# Designing a minibinder for a DUF4262 domain-containing protein

The target is a DUF4262 domain-containing protein from Micrococcaceae. The site considered here includes a β-strand and the helices and loops around it.

Target sequence: MCLQCDGWSAAEVERHINNLIEQHGWAFQYVEDPNPRRRFGYTMGLTKRGEPEFLVRGLDMADTNKMFSGFVSAVLDRREHFDNGHTANWVDGRLLYFSTMRGATKYALGAYARYGHGTRVLEIHFMDREVPPVTPALRFNPVSTPAGYGPAAARKRWEQEA

Starting binder, 65 residues: MIKMELLSKERVSLEDDDTGEERELELYVYLVRDEGSGERYLLILPVADSKGFPFFIIIPFPKEN

Predicted starting complex, target first:
């Protein structure tokens, strides 16, 4: 381990991060915290392609990476589009809900530093319940379904299906 | 003003999300000090090459208790 300080300037670090974004088409920042509820991550790079960035709270780094990799692949590789009110399924069957994040400037600092007020951020939420048994779960193709569903409508359907 | 000190380069294994296989990475670990706020944190970046994942990690210093 080398403790020598031939360290990079802030500008050099920023260039390295920009290289990650250009090389892979996207990157994400993960912010660790001893309190699991304060952990979060968010993507960068999608705004350059006219798409919202994703943000999720409360997951460890591995699950954050898995979630972002899946949805970013949908956006960049399959040309899917996500917007406020969309839903999806997590790998364990739990419902996810996408919402426009207000106050995202407090969290997605790197994205706002790069893209300014043109940055849109969708926060990914677990609906905080298991998919209801036997009653058909509301399913929704994120690309083809209009953003006519709000959080209240999704929650009501989920609660009735429990 | 942000002050940064390179502390180490570390080799770590991370699981590949697509295959489940372990993947070795080299990471730069920095100590960062924000002189304006007084905050300190670790910043961990992958070395830029074809082996890197597109991520970086912030580990804030713990607050008193």
């Amino acid at each position: 381990m080398c403790l020598q300080c031939d360290g990079w300037s802030a500008a050099e670090v920023e260039r390295h991060i920009n290289n990650l974004i250009e090389q892979h088409g996207w990157a994400f920042q993960y912010v660790e915290d001893p309190n699991p509820r304060r952990r979060f991550g968010y993507t960068m790079g999608l705004t350059k392609r006219g798409e919202p960035e994703f943000l999720v709270r409360g997951l460890d780094m591995a699950d954050t990476n898995k979630m972002f990799s899946g949805f970013v692949s949908a956006v960049l590789d399959r040309r899917e589009h996500f917007d406020n009110g969309h839903t999806a399924n997590w790998v364990d069957g739990r419902l996810l809900y996408f919402s426009t994040m207000r106050g995202a400037t407090k969290y997605a600092l790197g994205a706002y530093a790069r893209y300014g007020h043109g940055t849109r951020v969708l926060e990914i939420h677990f609906m905080d319940r298991e998919v209801p048994p036997v009653t058909p779960a509301l399913r929704f193709n994120p690309v083809s379904t209009p953003a006519g569903y709000g959080p209240a409508a999704a929650r009501k359907r989920w609660e009735q299906e429990a | 003003m942000i002050k940064m000190e390179l502390l180490s380069k570390e080799r770590v294994s991370l699981e590949d999300d697509d295959t489940g296989e372990e993947r070795e990475l080299e990471l730069y670990v920095y100590l960062v000090r924000d002189e304006g706020s007084g905050e300190r944190y670790l910043l961990i970046l992958p070395v830029a090459d074809s082996k890197g994942f597109p991520f970086f990690i912030i580990i804030p210093f713990p607050k008193e208790n």

Nothing here is measured in a binding experiment: structures and outcomes alike are computed. Each trial modifies the running best, and its substitutions carry forward only if they improve on it. Residues belong to the binder unless marked as the target's.

## Trial 1: M to I at position 4, G to F at 52, F to Y at 53

The starting design has no reliable placement on the target. What do these strand and loop substitutions do?

Prediction: The variant is predicted to bind worse. It also lacks a reliable placement, so contacts cannot explain why.

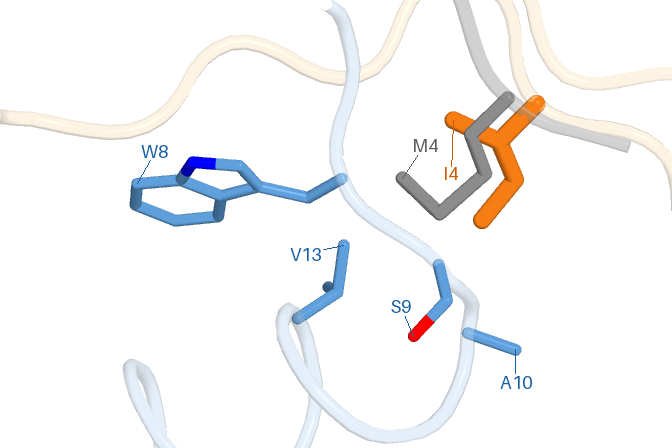
M to I at position 4 near target W8, S9, A10 and V13, with old side chains gray, new ones orange and target residues blue. In every panel, a dashed line is a polar contact in that particular model; the description keeps to bonds found in a majority of the models.

## Trial 2: L to I at position 45, F to P at 53

Neither L45, in strand 3, nor loop residue F53 has dependable contacts. How does replacing both fare?

Prediction: This design is predicted to bind better and becomes the running best. A defined pose emerges, with I45 against target V13 and P53 against target W26. Isoleucine may favor the strand and proline may stiffen the loop, but neither is tested alone.

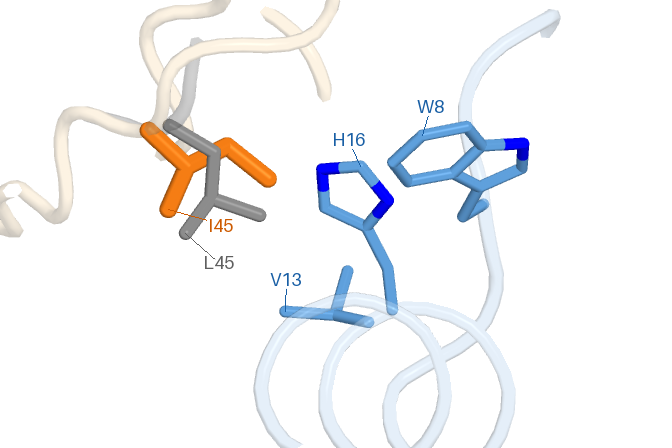
L to I at position 45 near target W8, V13 and H16, with the old binder overlaid on the new pose.

## Trial 3: E to K at position 5, D to P at 17, I to L at 58

E5 and D17 make no steady contact. I58, in strand 4, touches target Q29 and V31 and forms backbone hydrogen bonds with target Y30 and E32. What follows from changing all three?

Prediction: Binding is predicted to be better, and all three are kept. In a shifted pose, K5 forms a salt bridge with target E161, while L58 retains the backbone bonds. The charge reversal plausibly contributes.

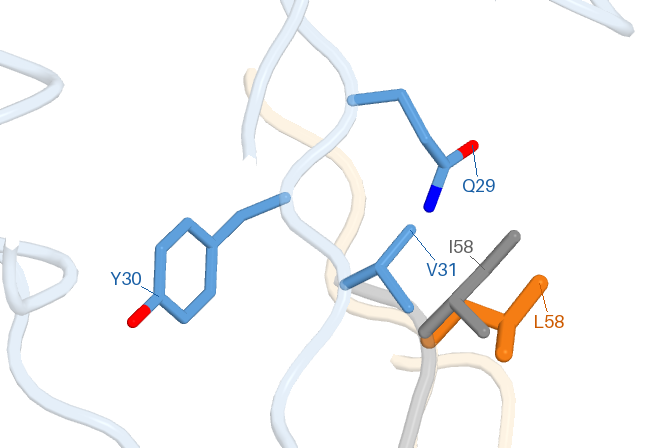
I to L at position 58 beside target Q29, Y30 and V31.

## Trial 4: G to D at position 20, I to L at 45, I to R at 57

G20 has no steady partner, I45 touches target V13, and I57 rests against target Y30 and M61. How does the design respond?

Prediction: It is predicted to bind far worse and loses its defined pose. Arginine's charge may suit that largely nonpolar patch poorly, though the other substitutions could share responsibility.

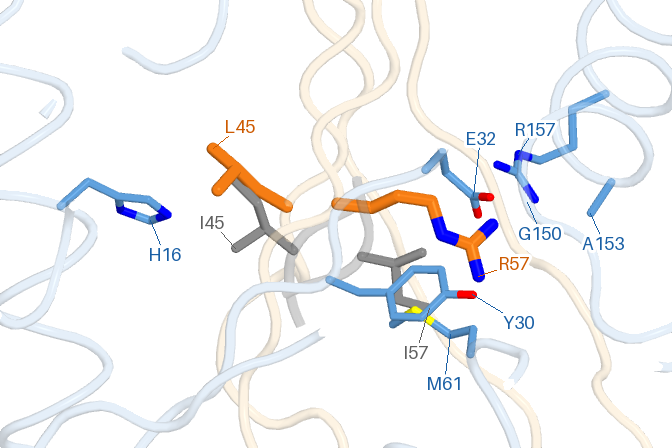
I to R at position 57 and I to L at 45, with target H16, Y30, E32 and M61.

## Trial 5: M to A at position 4, I to R at 57

M4 lies against target A10 and V13, and I57 against target Y30 and M61. What if one shrinks and the other gains a charge?

Prediction: Far worse binding is predicted, with no reliable placement. R57 is shared with the previous trial, making it the likelier cause.

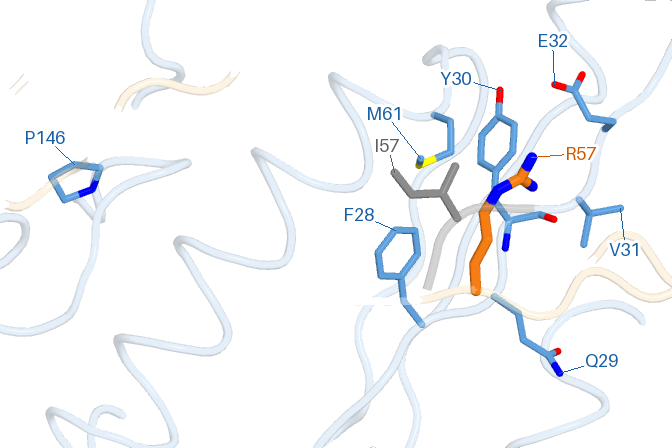
I to R at position 57 near target Y30, E32 and M61.

## Trial 6: V to L at position 47, I to R at 57

Loop residue V47 has no lasting contact, while I57 touches target Y30 and M61. What does this pairing do?

Prediction: This variant too is predicted to bind far worse, without a settled pose. The repetition points to R57, although it is never isolated.

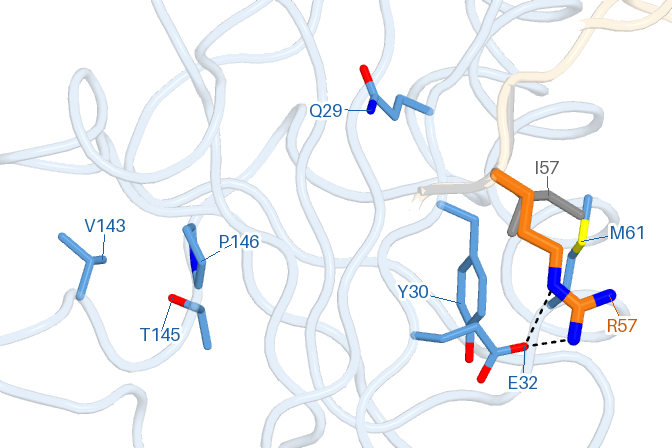
I to R at position 57 among target Y30, M61, V143 and T145.

## Trial 7: I to V at position 57, F to L at 61

I57 meets target Y30 and M61, and loop residue F61 meets target A154 and W158. What happens with smaller hydrophobic side chains?

Prediction: The design is predicted to bind about the same, so the running best stays. The pose shifts, V57 only grazes the target, and L61 has no steady contact. Position 57 may tolerate trimming more readily than charge.

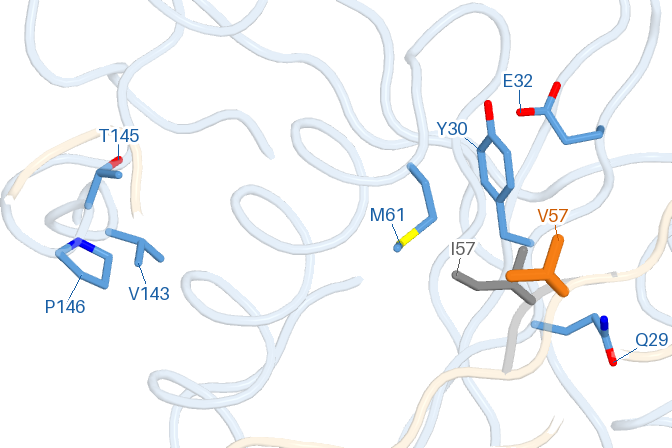
I to V at position 57 near target Q29, Y30, E32 and M61.

## Trial 8: A to P at position 48

A48 sits in a loop with no consistent target contact. What does proline do there?

Prediction: The substitution makes predicted binding worse. P48 reaches target H16, but the pose moves, and despite gains elsewhere, binder Y28 and Y30 lose contact with target W8. Proline's restricted backbone may force a less suitable fit.

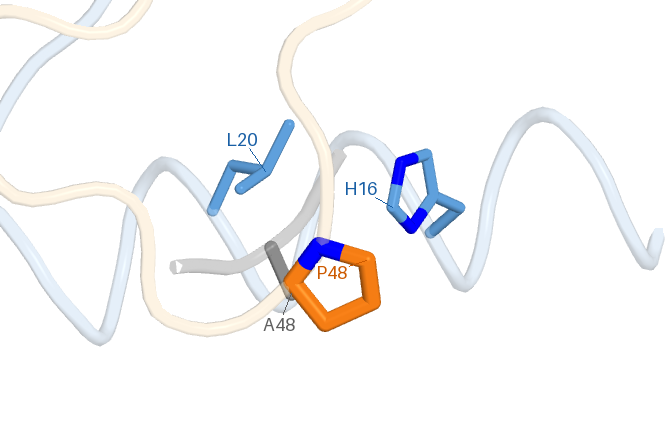
A to P at position 48 beside target H16 and L20.

## Trial 9: E to D at position 10, L to Q at 25, L to G at 31

E10, in strand 1, touches and hydrogen-bonds to target Y149. In strand 2, L25 has no steady partner and L31 contacts target W158. What is the combined effect?

Prediction: Together they are predicted to bind better and carry forward. D10 keeps target Y149 and adds a salt bridge to target R157, while G31 merely brushes target W158. The shorter acid may position its charge better, but new packing by I45, P46 and F56 could also matter.

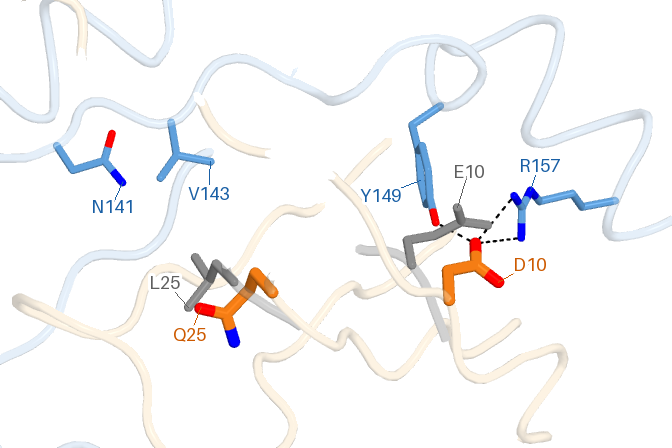
E to D at position 10 and L to Q at 25, with target N141, V143, Y149 and R157.

## Trial 10: I to L at position 45, A to P at 48

I45 now touches target I17, and A48 has no steady contact. How do these substitutions behave together?

Prediction: The variant is predicted to bind far worse, and its placement becomes uncertain. Proline alone cost less in an earlier design, suggesting that losing β-branched I45 adds to the harm.

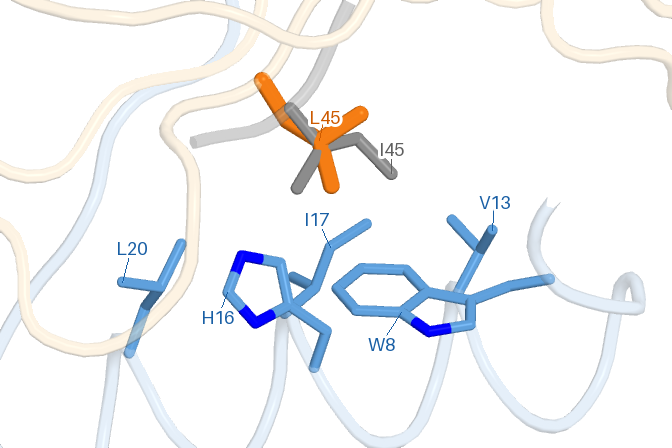
I to L at position 45 near target V13, H16, I17 and L20.

## Trial 11: F to T at position 56

F56, in strand 4, contacts target I17, L20, I21, A27, Q29 and M44, and its backbone pairs with target F28 and Y30. How does a small polar residue compare?

Prediction: With threonine the design is predicted to bind better, and it becomes the running best. T56 retains target I17 and the pairing, and adds a hydrogen bond to the backbone of target F28. A compact, strand-favoring residue may let the two strands fit more comfortably.

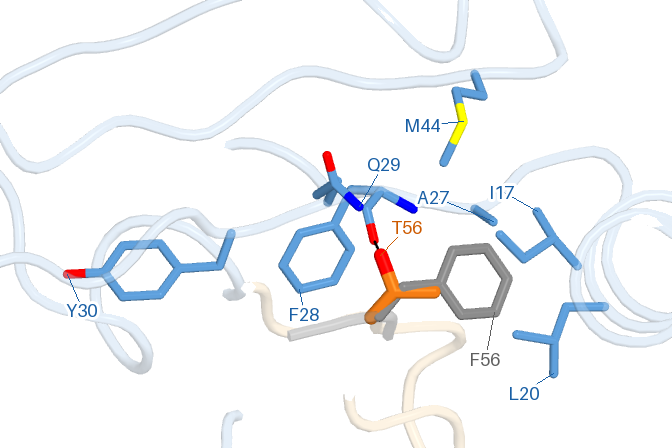
F to T at position 56 among target I17, F28, Q29 and Y30.

## Trial 12: D to I at position 10, V to L at 29

D10 bonds to target Y149 and R157, which V29 only skims from strand 2. What does extra hydrophobic bulk do?

Prediction: Binding is expected to be far worse. The pose shifts, with I10 against target T145 and L29 against target P151. Losing the aspartate's hydrogen bond and salt bridge probably contributes.

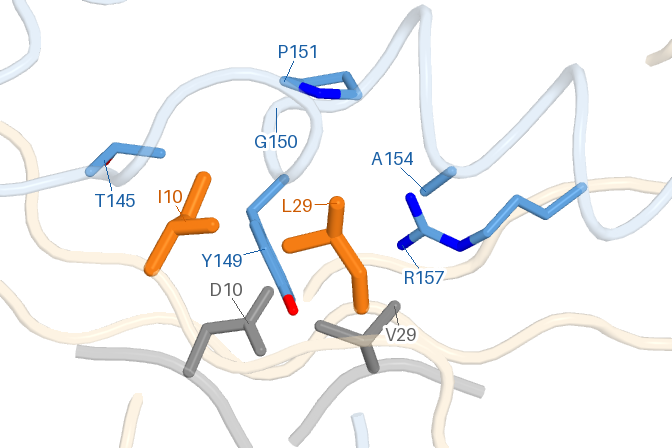
D to I at position 10 and V to L at 29, with target T145, Y149, P151 and R157.

## Trial 13: M to I at position 4, P to F at 17, V to H at 32

M4 touches target A10 and V13 and shares a backbone hydrogen bond with target S9. P17 contacts target A62, P142 and V143, while V32 grazes target W158. How do their replacements fare?

Prediction: The design is predicted to bind worse. I4 keeps the packing but loses the bond, F17 trades target P142 and V143 for target R139, and H32 changes little. Either loss could matter.

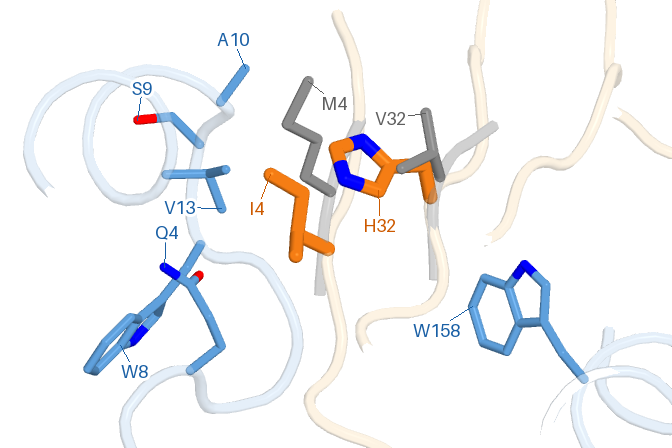
M to I at position 4 and V to H at 32, with target S9, A10, V13 and W158.

## Trial 14: M to A at position 4, P to K at 60

M4 contacts target S9, A10 and V13, and P60, just beyond strand 4, leans on target E32. What comes of replacing both?

Prediction: Better binding is predicted, and both are kept. A4 retains the backbone bond to target S9. K60 touches target V31 and D33 and forms a backbone bond with target E32. Unlike proline, lysine has a backbone NH, which may extend the strand pairing.

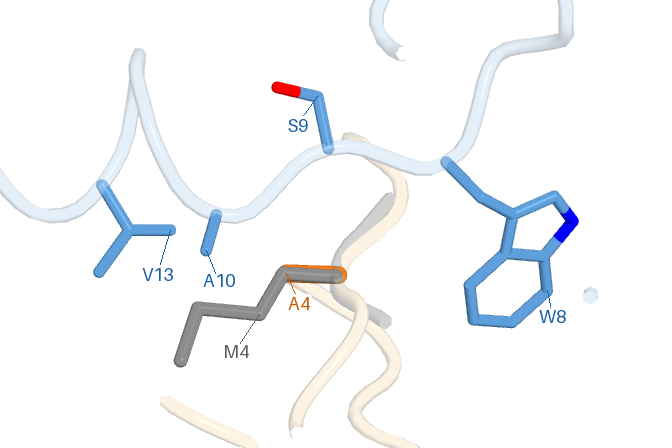
M to A at position 4 beside target W8, S9, A10 and V13.

## Trial 15: T to F at position 56

T56 touches target I17 and hydrogen-bonds to target F28, Q29 and Y30. What does phenylalanine do in this setting?

Prediction: The reverted design is predicted to bind far worse. F56 regains broad packing and keeps the backbone pairing, but threonine's additional bonds to target F28 and Q29 disappear. Polar fit apparently matters more here than bulk.

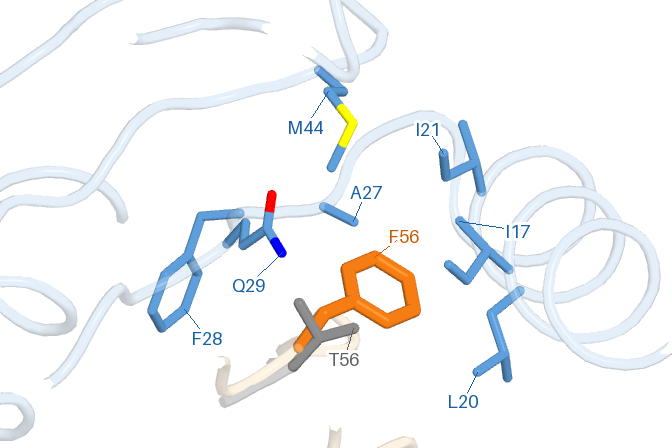
T to F at position 56 among target I17, L20, F28, Q29 and M44.

## Trial 16: L to M at position 14, I to R at 57

L14, in strand 1, rests on target V143 and P146, and I57 on target M61 and T145. How do longer side chains fare?

Prediction: Modelled binding is far worse. R57 still touches target M61 and forms a salt bridge with target E32, but M14 makes no steady contact. The bridge seemingly cannot offset lost packing and the possible cost of partly burying a charge.

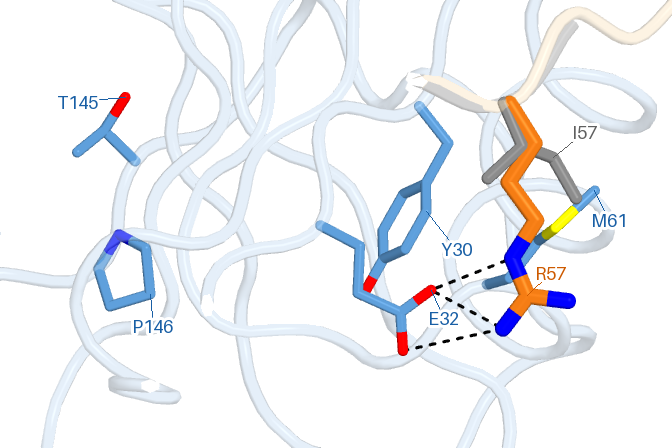
I to R at position 57 beside target Y30, E32, M61 and T145.

## The overall best

The design from trial 14 is predicted to bind far better than the start, with a confidently modelled interface. It carries A4, K5, D10, P17, Q25, G31, I45, P53, T56, L58 and K60.

Final sequence: MIKAKLLSKDRVSLEDPDTGEEREQELYVYGVRDEGSGERYLLIIPVADSKGPPFTILIKFPKEN

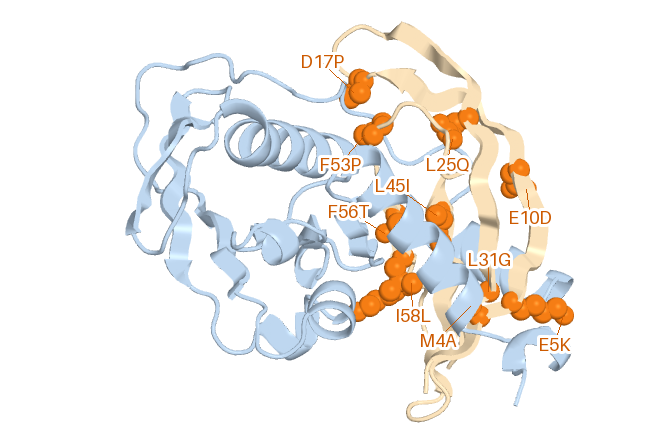
The final complex, with the target pale blue, the binder pale orange and side chains that differ from the start as orange spheres.

## What this target wants from a binder

The predictions favor a binder whose positions 54 to 60 pair backbone to backbone with target F28, Y30 and E32. The clearest side-chain preference is threonine over phenylalanine at 56. Evidence from combined substitutions suggests isoleucine or valine at 57 and a free backbone NH at 60.

Around that strand, the favored designs have aspartate at 10 facing target Y149 and R157, isoleucine at 45 against the helix bearing target V13 and I17, and nonpolar L14, P17 and P53 around target V143. At position 4, a backbone bond to target S9 appears to need no large side chain.

The predictions argue against phenylalanine at 56 and proline at 48. They also disfavor arginine at 57, leucine at 45 and isoleucine at 10, though these are tested only alongside other substitutions.